# A nanobody on a helical face of a DUF3597 family protein

The target is a DUF3597 family protein from an unclassified Pseudomonas. The site lies mostly on its helices, and it poses a mixed chemical problem. Apolar side chains (Leu50, Ile54, Ile106, Leu113) sit among polar and charged ones (Asp48, Ser51, His109, Lys110), and a short loop, Pro66 to Ser68, borders them. A binder has to cover the greasy patches without leaving the polar groups around them unsatisfied.

Target sequence: MSIISSILEKLGFGTANASTPASPDASTAPTAGSASPSSGASSQPTPDQLSAEITKLKEGNPGLNPQSSIVDLLKALNLDSSMENRKKLAEEVGISSYEGTPEQNIALHKAVLNKATQG

The binder is a nanobody, numbered here sequentially along its chain.

Starting binder sequence: QVQLVESGGGLVQAGGSLRLSCAASGRTDILYTMGWFRQAPGKERESVAAIDLIFGLTHYADSVKGRFTISRDNSKNTVYLQMNSLKPEDTAVYYCAAAEYFFTTPEKDYAYWGQGTQVTVSS

Structure prediction before any mutation:
Amino acid sequence: MSIISSILEKLGFGTANASTPASPDASTAPTAGSASPSSGASSQPTPDQLSAEITKLKEGNPGLNPQSSIVDLLKALNLDSSMENRKKLAEEVGISSYEGTPEQNIALHKAVLNKATQG
Amino acid sequence: QVQLVESGGGLVQAGGSLRLSCAASGRTDILYTMGWFRQAPGKERESVAAIDLIFGLTHYADSVKGRFTISRDNSKNTVYLQMNSLKPEDTAVYYCAAAEYFFTTPEKDYAYWGQGTQVTVSS
Repeated sequence: MSIISSILEKLGFGTANASTPASPDASTAPTAGSASPSSGASSQPTPDQLSAEITKLKEGNPGLNPQSSIVDLLKALNLDSSMENRKKLAEEVGISSYEGTPEQNIALHKAVLNKATQG
Repeated sequence: QVQLVESGGGLVQAGGSLRLSCAASGRTDILYTMGWFRQAPGKERESVAAIDLIFGLTHYADSVKGRFTISRDNSKNTVYLQMNSLKPEDTAVYYCAAAEYFFTTPEKDYAYWGQGTQVTVSS
């Protein structure tokens, strides 16, 4: 299971794999029967959907800045934000020689956002 | 250490068009969103349009929807505002602004501001 997939599931975009442990509510359970065209093909969000969920995530975690920080995004999703896990995430999005500098964390954050919406 | 430089303002007749440009320089790698604000004489500054630099998501004030288009050229760190069907009430100083937050519209989230460019629409 990829770290990108875990991020998507925690944001509420995973559907086919059994459990979505952060958000198993009724609004996601009937998604298979829903006629909503905004869901698109597969479990990948549109940029609009991703933006909305990250904004909600910030509102639920006022001490974190998931809109600008990859570390805070992972923390707000209750995912491993360690250097080791971020190195694996960097490999998933194609960033080589990741060492966790502030500049690289910005690049990683942007790359993760991009990768999350690719379908 | 981000600098924003607007260009393209001027005088135009009602019904006309104008295109504004805003070039960002310096530490542009920290920018997530750019937008346009405007301030007419005696009025509060208001958001006109915003575009995120990752996906190109856009937002428009209701008063300009269908007439104004915001776009970007990430290779030049530049955003544009195409203003069509201009009305005298569009007369204002237009400001380019930039934010370090993914896709945001409130003025308070924008840390970097240009000097502004005058747009005057005559009837």

In the starting model, CDR1 reaches target residues Ile106, His109 and Lys110 through Ile30 and Tyr32, helped by backbone hydrogen bonds from Asp29 and Leu31 to Lys110. CDR2 places Ile54, Phe55 and Leu57 on the helices, and CDR3 brings Tyr101 and Phe102 to the loop. Structures and binding changes alike are computed: each change reflects how a structure prediction model rates the variant's interface, not a laboratory measurement. Each design alters the reference, meaning the best design so far.

## 1. Phe103Gly

Following Phe103Gly, in CDR3, this binder is predicted to bind the target more strongly, and it becomes the new reference. The binder's Phe103 makes only marginal contact with target Ser51, and Gly103 touches Ser51 and Thr55 just as lightly. So little contact was at stake that the contacts don't explain the gain. They show only that the large aromatic ring was doing little here.

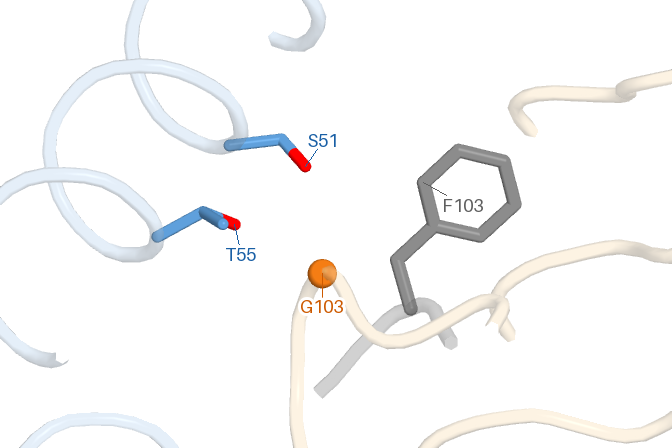
Close-up of Phe103Gly with target residues Ser51 and Thr55; the old side chain is gray, the new residue orange and the target blue. The close-ups each come from a single predicted structure, whose polar contacts are dashed; the description keeps to bonds found in a majority of the models.

## 2. Thr104Trp

In the Thr104Trp variant, the binder's predicted hold on the target is about the same, so the reference stays as it was. Thr104, next along CDR3, grazes target Gln67; Trp104 grazes Ser51 instead. The much larger side chain finds no substantial new surface, which probably accounts for the flat result.

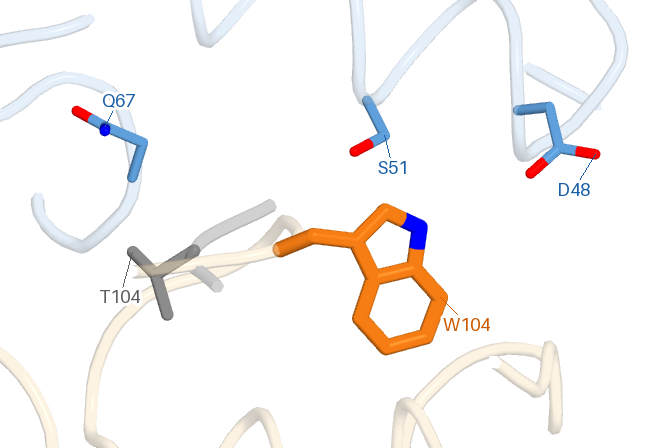
Close-up of Thr104Trp with target residues Asp48, Ser51 and Gln67.

## 3. Phe55Trp

Once the Phe55Trp variant is adopted, the binder is predicted to bind the target more tightly, and this design becomes the reference, carrying Gly103 as well. In CDR2, Phe55 packs against target residues Pro47, Leu50, Leu113, Asn114 and Thr117. Trp55 keeps most of that surface, exchanging Asn114 for Ser51, and adds hydrogen bonds to Thr117 and to the backbone of Leu113. A likely reason is that tryptophan joins a broad apolar surface to a polar group that phenylalanine lacks. Binder Tyr32 also gains a hydrogen bond to the backbone of Ser68, so the benefit may not all come from position 55.

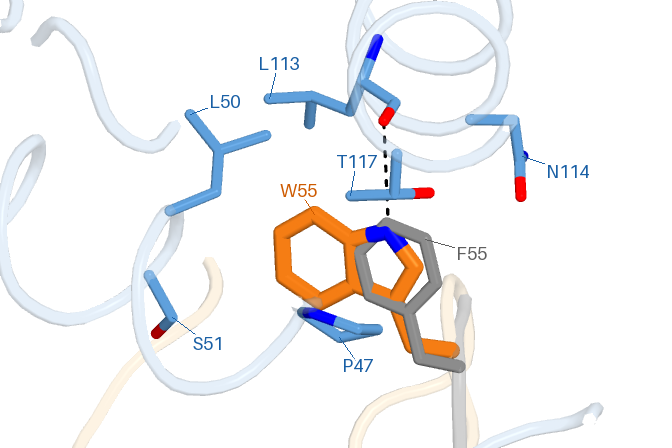
Close-up of Phe55Trp with target residues Pro47, Leu50, Ser51, Leu113, Asn114 and Thr117.

## 4. Phe102Asp

Scored the Phe102Asp variant; the predicted verdict is strongly detrimental, and the reference is kept. Phe102, in CDR3, packs against target residues Ser51, Ile54, Gln67 and Leu113, while its backbone hydrogen-bonds with Gln67. For Asp102 the model settles on no reliable placement, so there are no new contacts to interpret. The plausible inference is that a small, charged side chain cannot replace an aromatic ring beside Ile54 and Leu113.

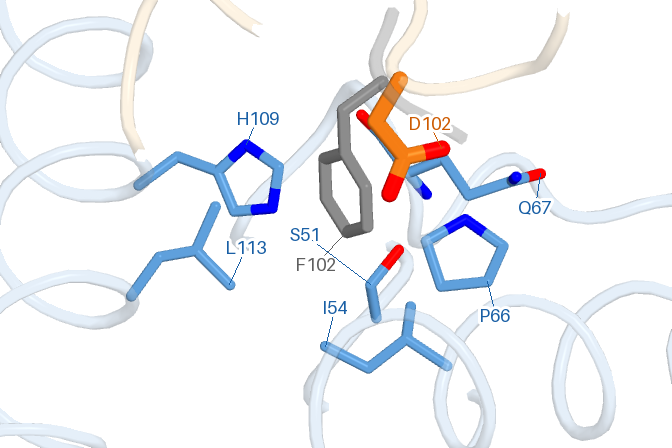
Close-up of Phe102Asp, the variant laid onto the earlier design's pose, with target residues Ser51, Ile54, Pro66, Gln67, His109 and Leu113.

## 5. Tyr32Phe

Following Tyr32Phe, in CDR1, this binder is predicted to bind the target more weakly, and the reference stands. Tyr32 packs against Ser68, His109 and Lys110 of the target and hydrogen-bonds to His109 and to the backbone of Ser68. Phe32 still packs against His109 and Lys110 and picks up Ile106, but both hydrogen bonds and the Ser68 contact are gone. Since the two side chains differ only by a hydroxyl, its polar contacts probably matter here.

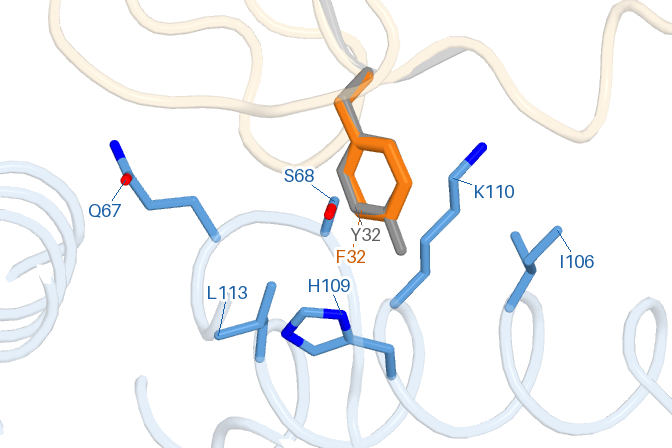
Close-up of Tyr32Phe with target residues Gln67, Ser68, Ile106, His109, Lys110 and Leu113.

## 6. Leu57Arg

In the Leu57Arg variant, the binder's hold on the target is predicted to be weaker, and the reference is unchanged. Leu57, in CDR2, packs against target Pro47 and Asp48. Arg57 forms a salt bridge with Asp48 and a hydrogen bond to Ser51, yet no longer packs on Pro47. Elsewhere, Trp55 loses its packing on Leu50, and Phe102 loses a backbone hydrogen bond with Gln67. The new charge pairing apparently doesn't repay the lost apolar contact and these knock-on losses.

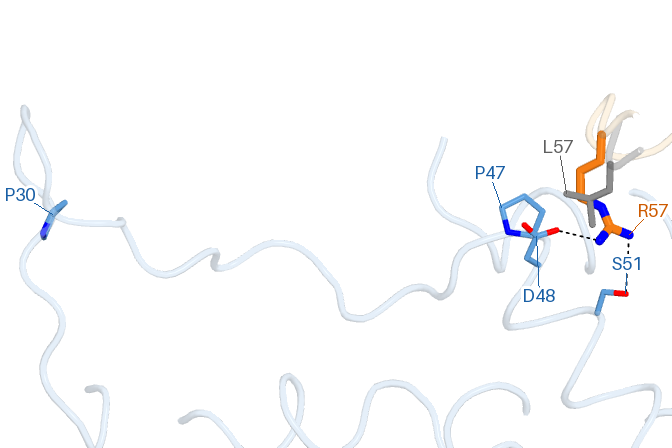
Close-up of Leu57Arg with target residues Pro30, Pro47, Asp48 and Ser51.

## 7. Asp29Glu

Once the Asp29Glu variant is modelled, the binder is predicted to bind the target about as before, so the reference is retained. In CDR1, Asp29 hydrogen-bonds to target Lys110 through its backbone, and Glu29 does the same. The two side chains carry the same charge and the recorded contact doesn't depend on either, which fits the lack of change.

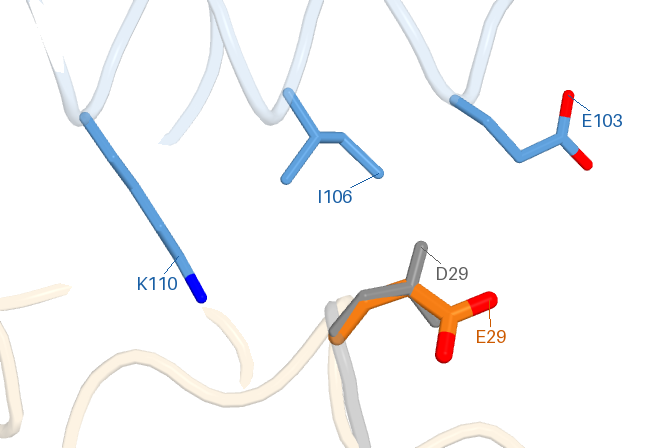
Close-up of Asp29Glu with target residues Glu103, Ile106 and Lys110.

## 8. Tyr32Glu

Scored the Tyr32Glu variant; the predicted verdict is strongly detrimental, and the reference remains. This returns to the CDR1 tyrosine that contacts target Ser68, His109 and Lys110. The model gives no trustworthy position for Glu32, so its contacts cannot be read. Glutamate might have been expected to pair with Lys110, but it lacks the aromatic ring that phenylalanine kept at this position, and that loss may explain the much larger drop.

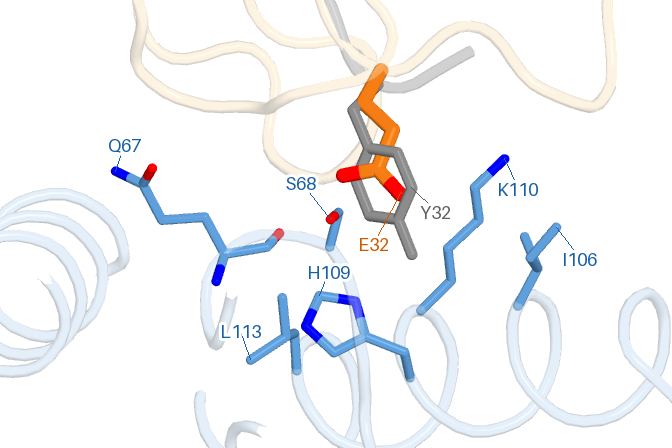
Close-up of Tyr32Glu with target residues Gln67, Ser68, Ile106, His109, Lys110 and Leu113.

## 9. Ile54Arg

Following Ile54Arg, this binder is predicted to bind the target far more weakly, and the reference holds. Ile54, in CDR2, packs against target Leu113. The model finds no dependable placement for Arg54. A positive charge is a poor match for leucine, and target Lys110, also positive, lies close by, so both effects may contribute.

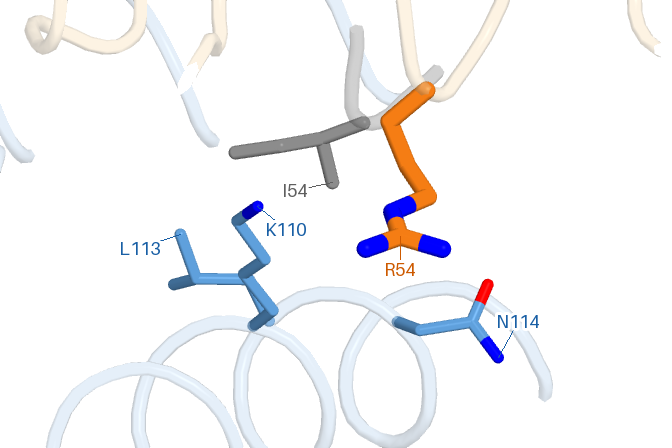
Close-up of Ile54Arg with target residues Lys110, Leu113 and Asn114.

## 10. Phe102Pro

In the Phe102Pro variant, the binder's predicted hold on the target is much weaker, and the reference is kept. Pro102 only skims Ser51, Gln67 and Leu113 of the target, and the backbone hydrogen bonds with Gln67 disappear. Ile54 gains packing on Asn114, but Ile30 loses Ile106, Tyr32 loses its bond to the Ser68 backbone, and Trp55 loses Ser51. Proline is smaller and not aromatic, so the likely root of the trouble is the surface that phenylalanine had covered.

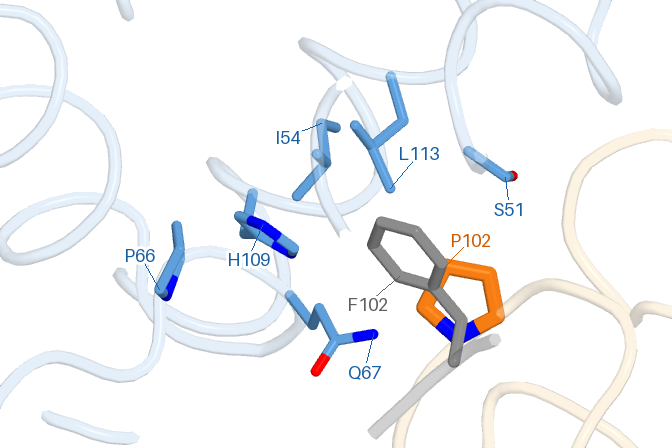
Close-up of Phe102Pro with target residues Ser51, Ile54, Pro66, Gln67, His109 and Leu113.

## 11. Phe102Ser

Once the Phe102Ser variant is modelled, the binder is predicted to bind the target far more loosely, leaving the reference in place. Ser102 makes slight contact with target Gln67 and Leu113, and the backbone hydrogen bonds with Gln67 are again absent. Trp55 also loses Ser51, while Ile54 gains Asn114. A small polar side chain presumably leaves the apolar surface here largely uncovered.

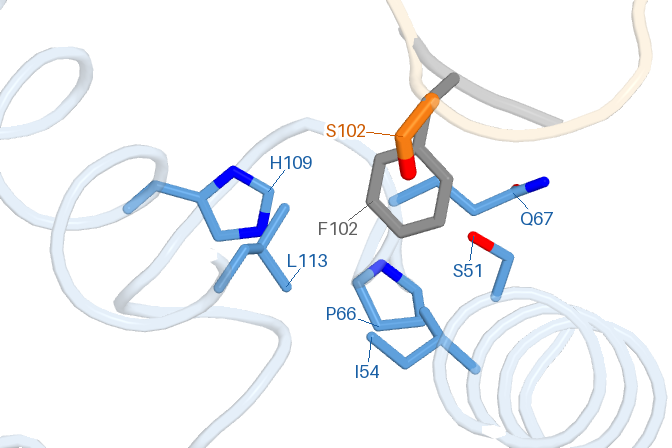
Close-up of Phe102Ser with target residues Ser51, Ile54, Pro66, Gln67, His109 and Leu113.

## 12. Leu57Ser

Scored the Leu57Ser variant; the predicted verdict is strongly detrimental, and the reference stays. Where Leu57 packs against target Pro47 and Asp48, Ser57 merely brushes Pro47, and neighboring Trp55 loses its packing on Ser51. Serine is probably too small and too polar to replace leucine's apolar bulk.

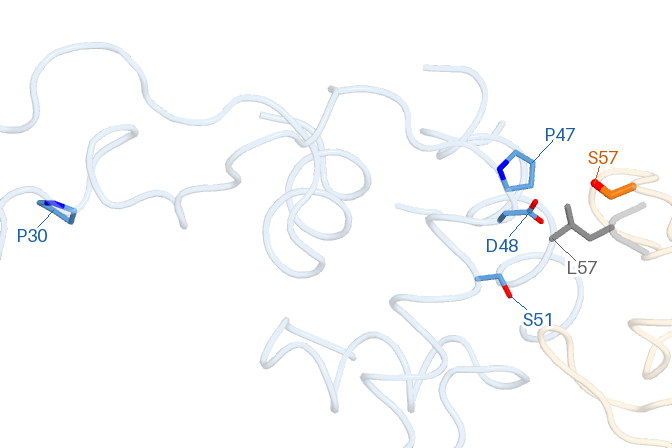
Close-up of Leu57Ser with target residues Pro30, Pro47, Asp48 and Ser51.

## 13. Phe102Ile

Following Phe102Ile, this binder is predicted to bind the target more weakly, though the drop is smaller than with aspartate, proline or serine here. The reference is unchanged. Ile102 keeps the backbone hydrogen bonds with target Gln67 and still packs against Gln67 and Leu113, but it loses Ser51 and Ile54. An apolar side chain seems to preserve part of the interaction, while the lost reach suggests that phenylalanine's size matters too.

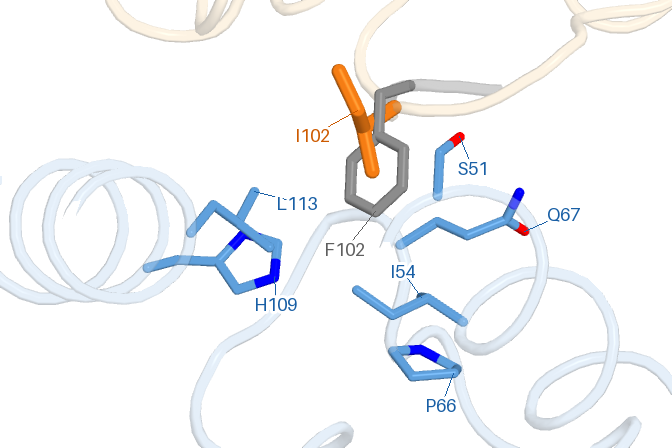
Close-up of Phe102Ile with target residues Ser51, Ile54, Pro66, Gln67, His109 and Leu113.

## 14. Leu57Asn

In the Leu57Asn variant, the binder's predicted hold on the target is much weaker, and the reference remains. Asn57 hydrogen-bonds to target Asp48 but gives up the packing on Pro47, and Trp55 again loses Ser51. As with arginine here, a new polar contact appears not to compensate for the missing apolar one.

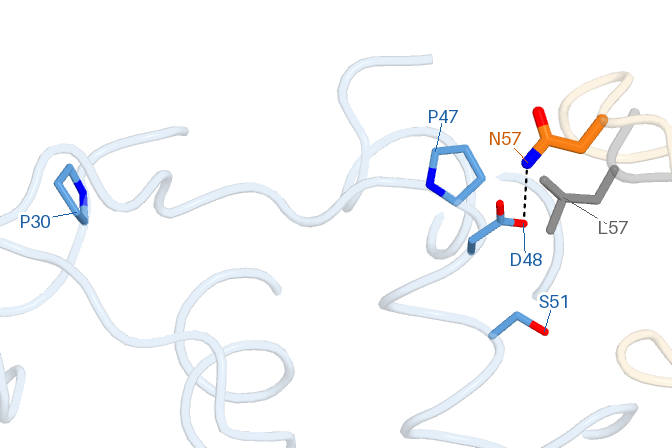
Close-up of Leu57Asn with target residues Pro30, Pro47, Asp48 and Ser51.

## 15. Tyr101Asn

Once the Tyr101Asn variant is adopted, the binder is predicted to bind the target more tightly, and it becomes the reference. In CDR3, Tyr101 packs against target Gln67 and Ser68; Asn101 keeps Gln67 and drops Ser68. Asparagine's polarity may suit this polar loop, but a net loss of contact doesn't by itself explain the improvement.

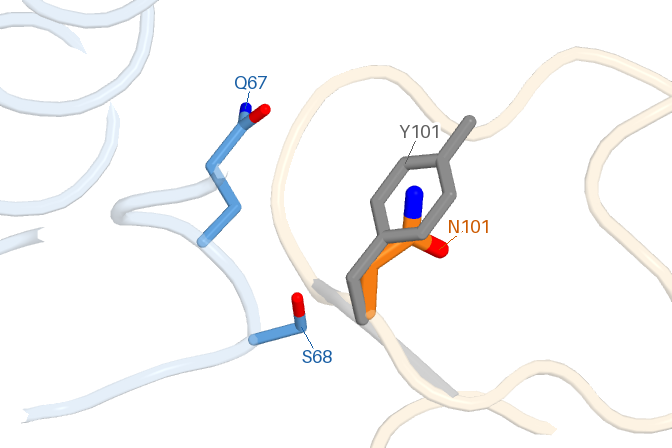
Close-up of Tyr101Asn with target residues Gln67 and Ser68.

## The final design

The best design carries Phe103Gly/Phe55Trp/Tyr101Asn, and its predicted binding is far stronger than the starting binder's.

Final binder sequence: QVQLVESGGGLVQAGGSLRLSCAASGRTDILYTMGWFRQAPGKERESVAAIDLIWGLTHYADSVKGRFTISRDNSKNTVYLQMNSLKPEDTAVYYCAAAENFGTTPEKDYAYWGQGTQVTVSS

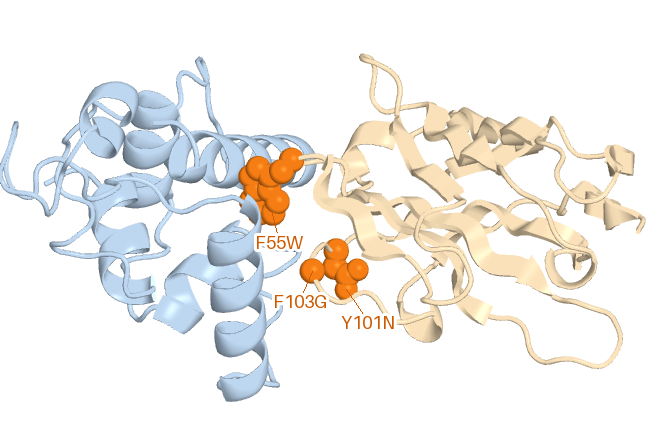
The whole final complex, with the target pale blue, the binder pale orange and the side chains that differ from the start shown as orange spheres.

## What this target wants from a binder

The predictions favor an apolar core with a few well-placed polar contacts. At position 102 they favor phenylalanine, against target Ser51, Ile54, Gln67 and Leu113: isoleucine is a partial substitute, while aspartate, serine and proline fare far worse. At position 57 they favor leucine on Pro47 and Asp48; arginine, asparagine and serine all lose ground, even when they gain a polar bond to Asp48.

Position 55 favors tryptophan over phenylalanine, with the caveat that Tyr32 gained a contact in the same design. Position 32 favors tyrosine, which offers both a ring and a hydroxyl. Position 54 favors isoleucine over arginine, the only alternative tried.

The rim of the interface is more permissive. Glycine at 103 and asparagine at 101 are both predicted to help, for reasons the contacts leave open, while changes at 29 and 104 make little difference. The main thing to avoid is trading apolar contact at 54, 57 or 102 for charge or small polar groups.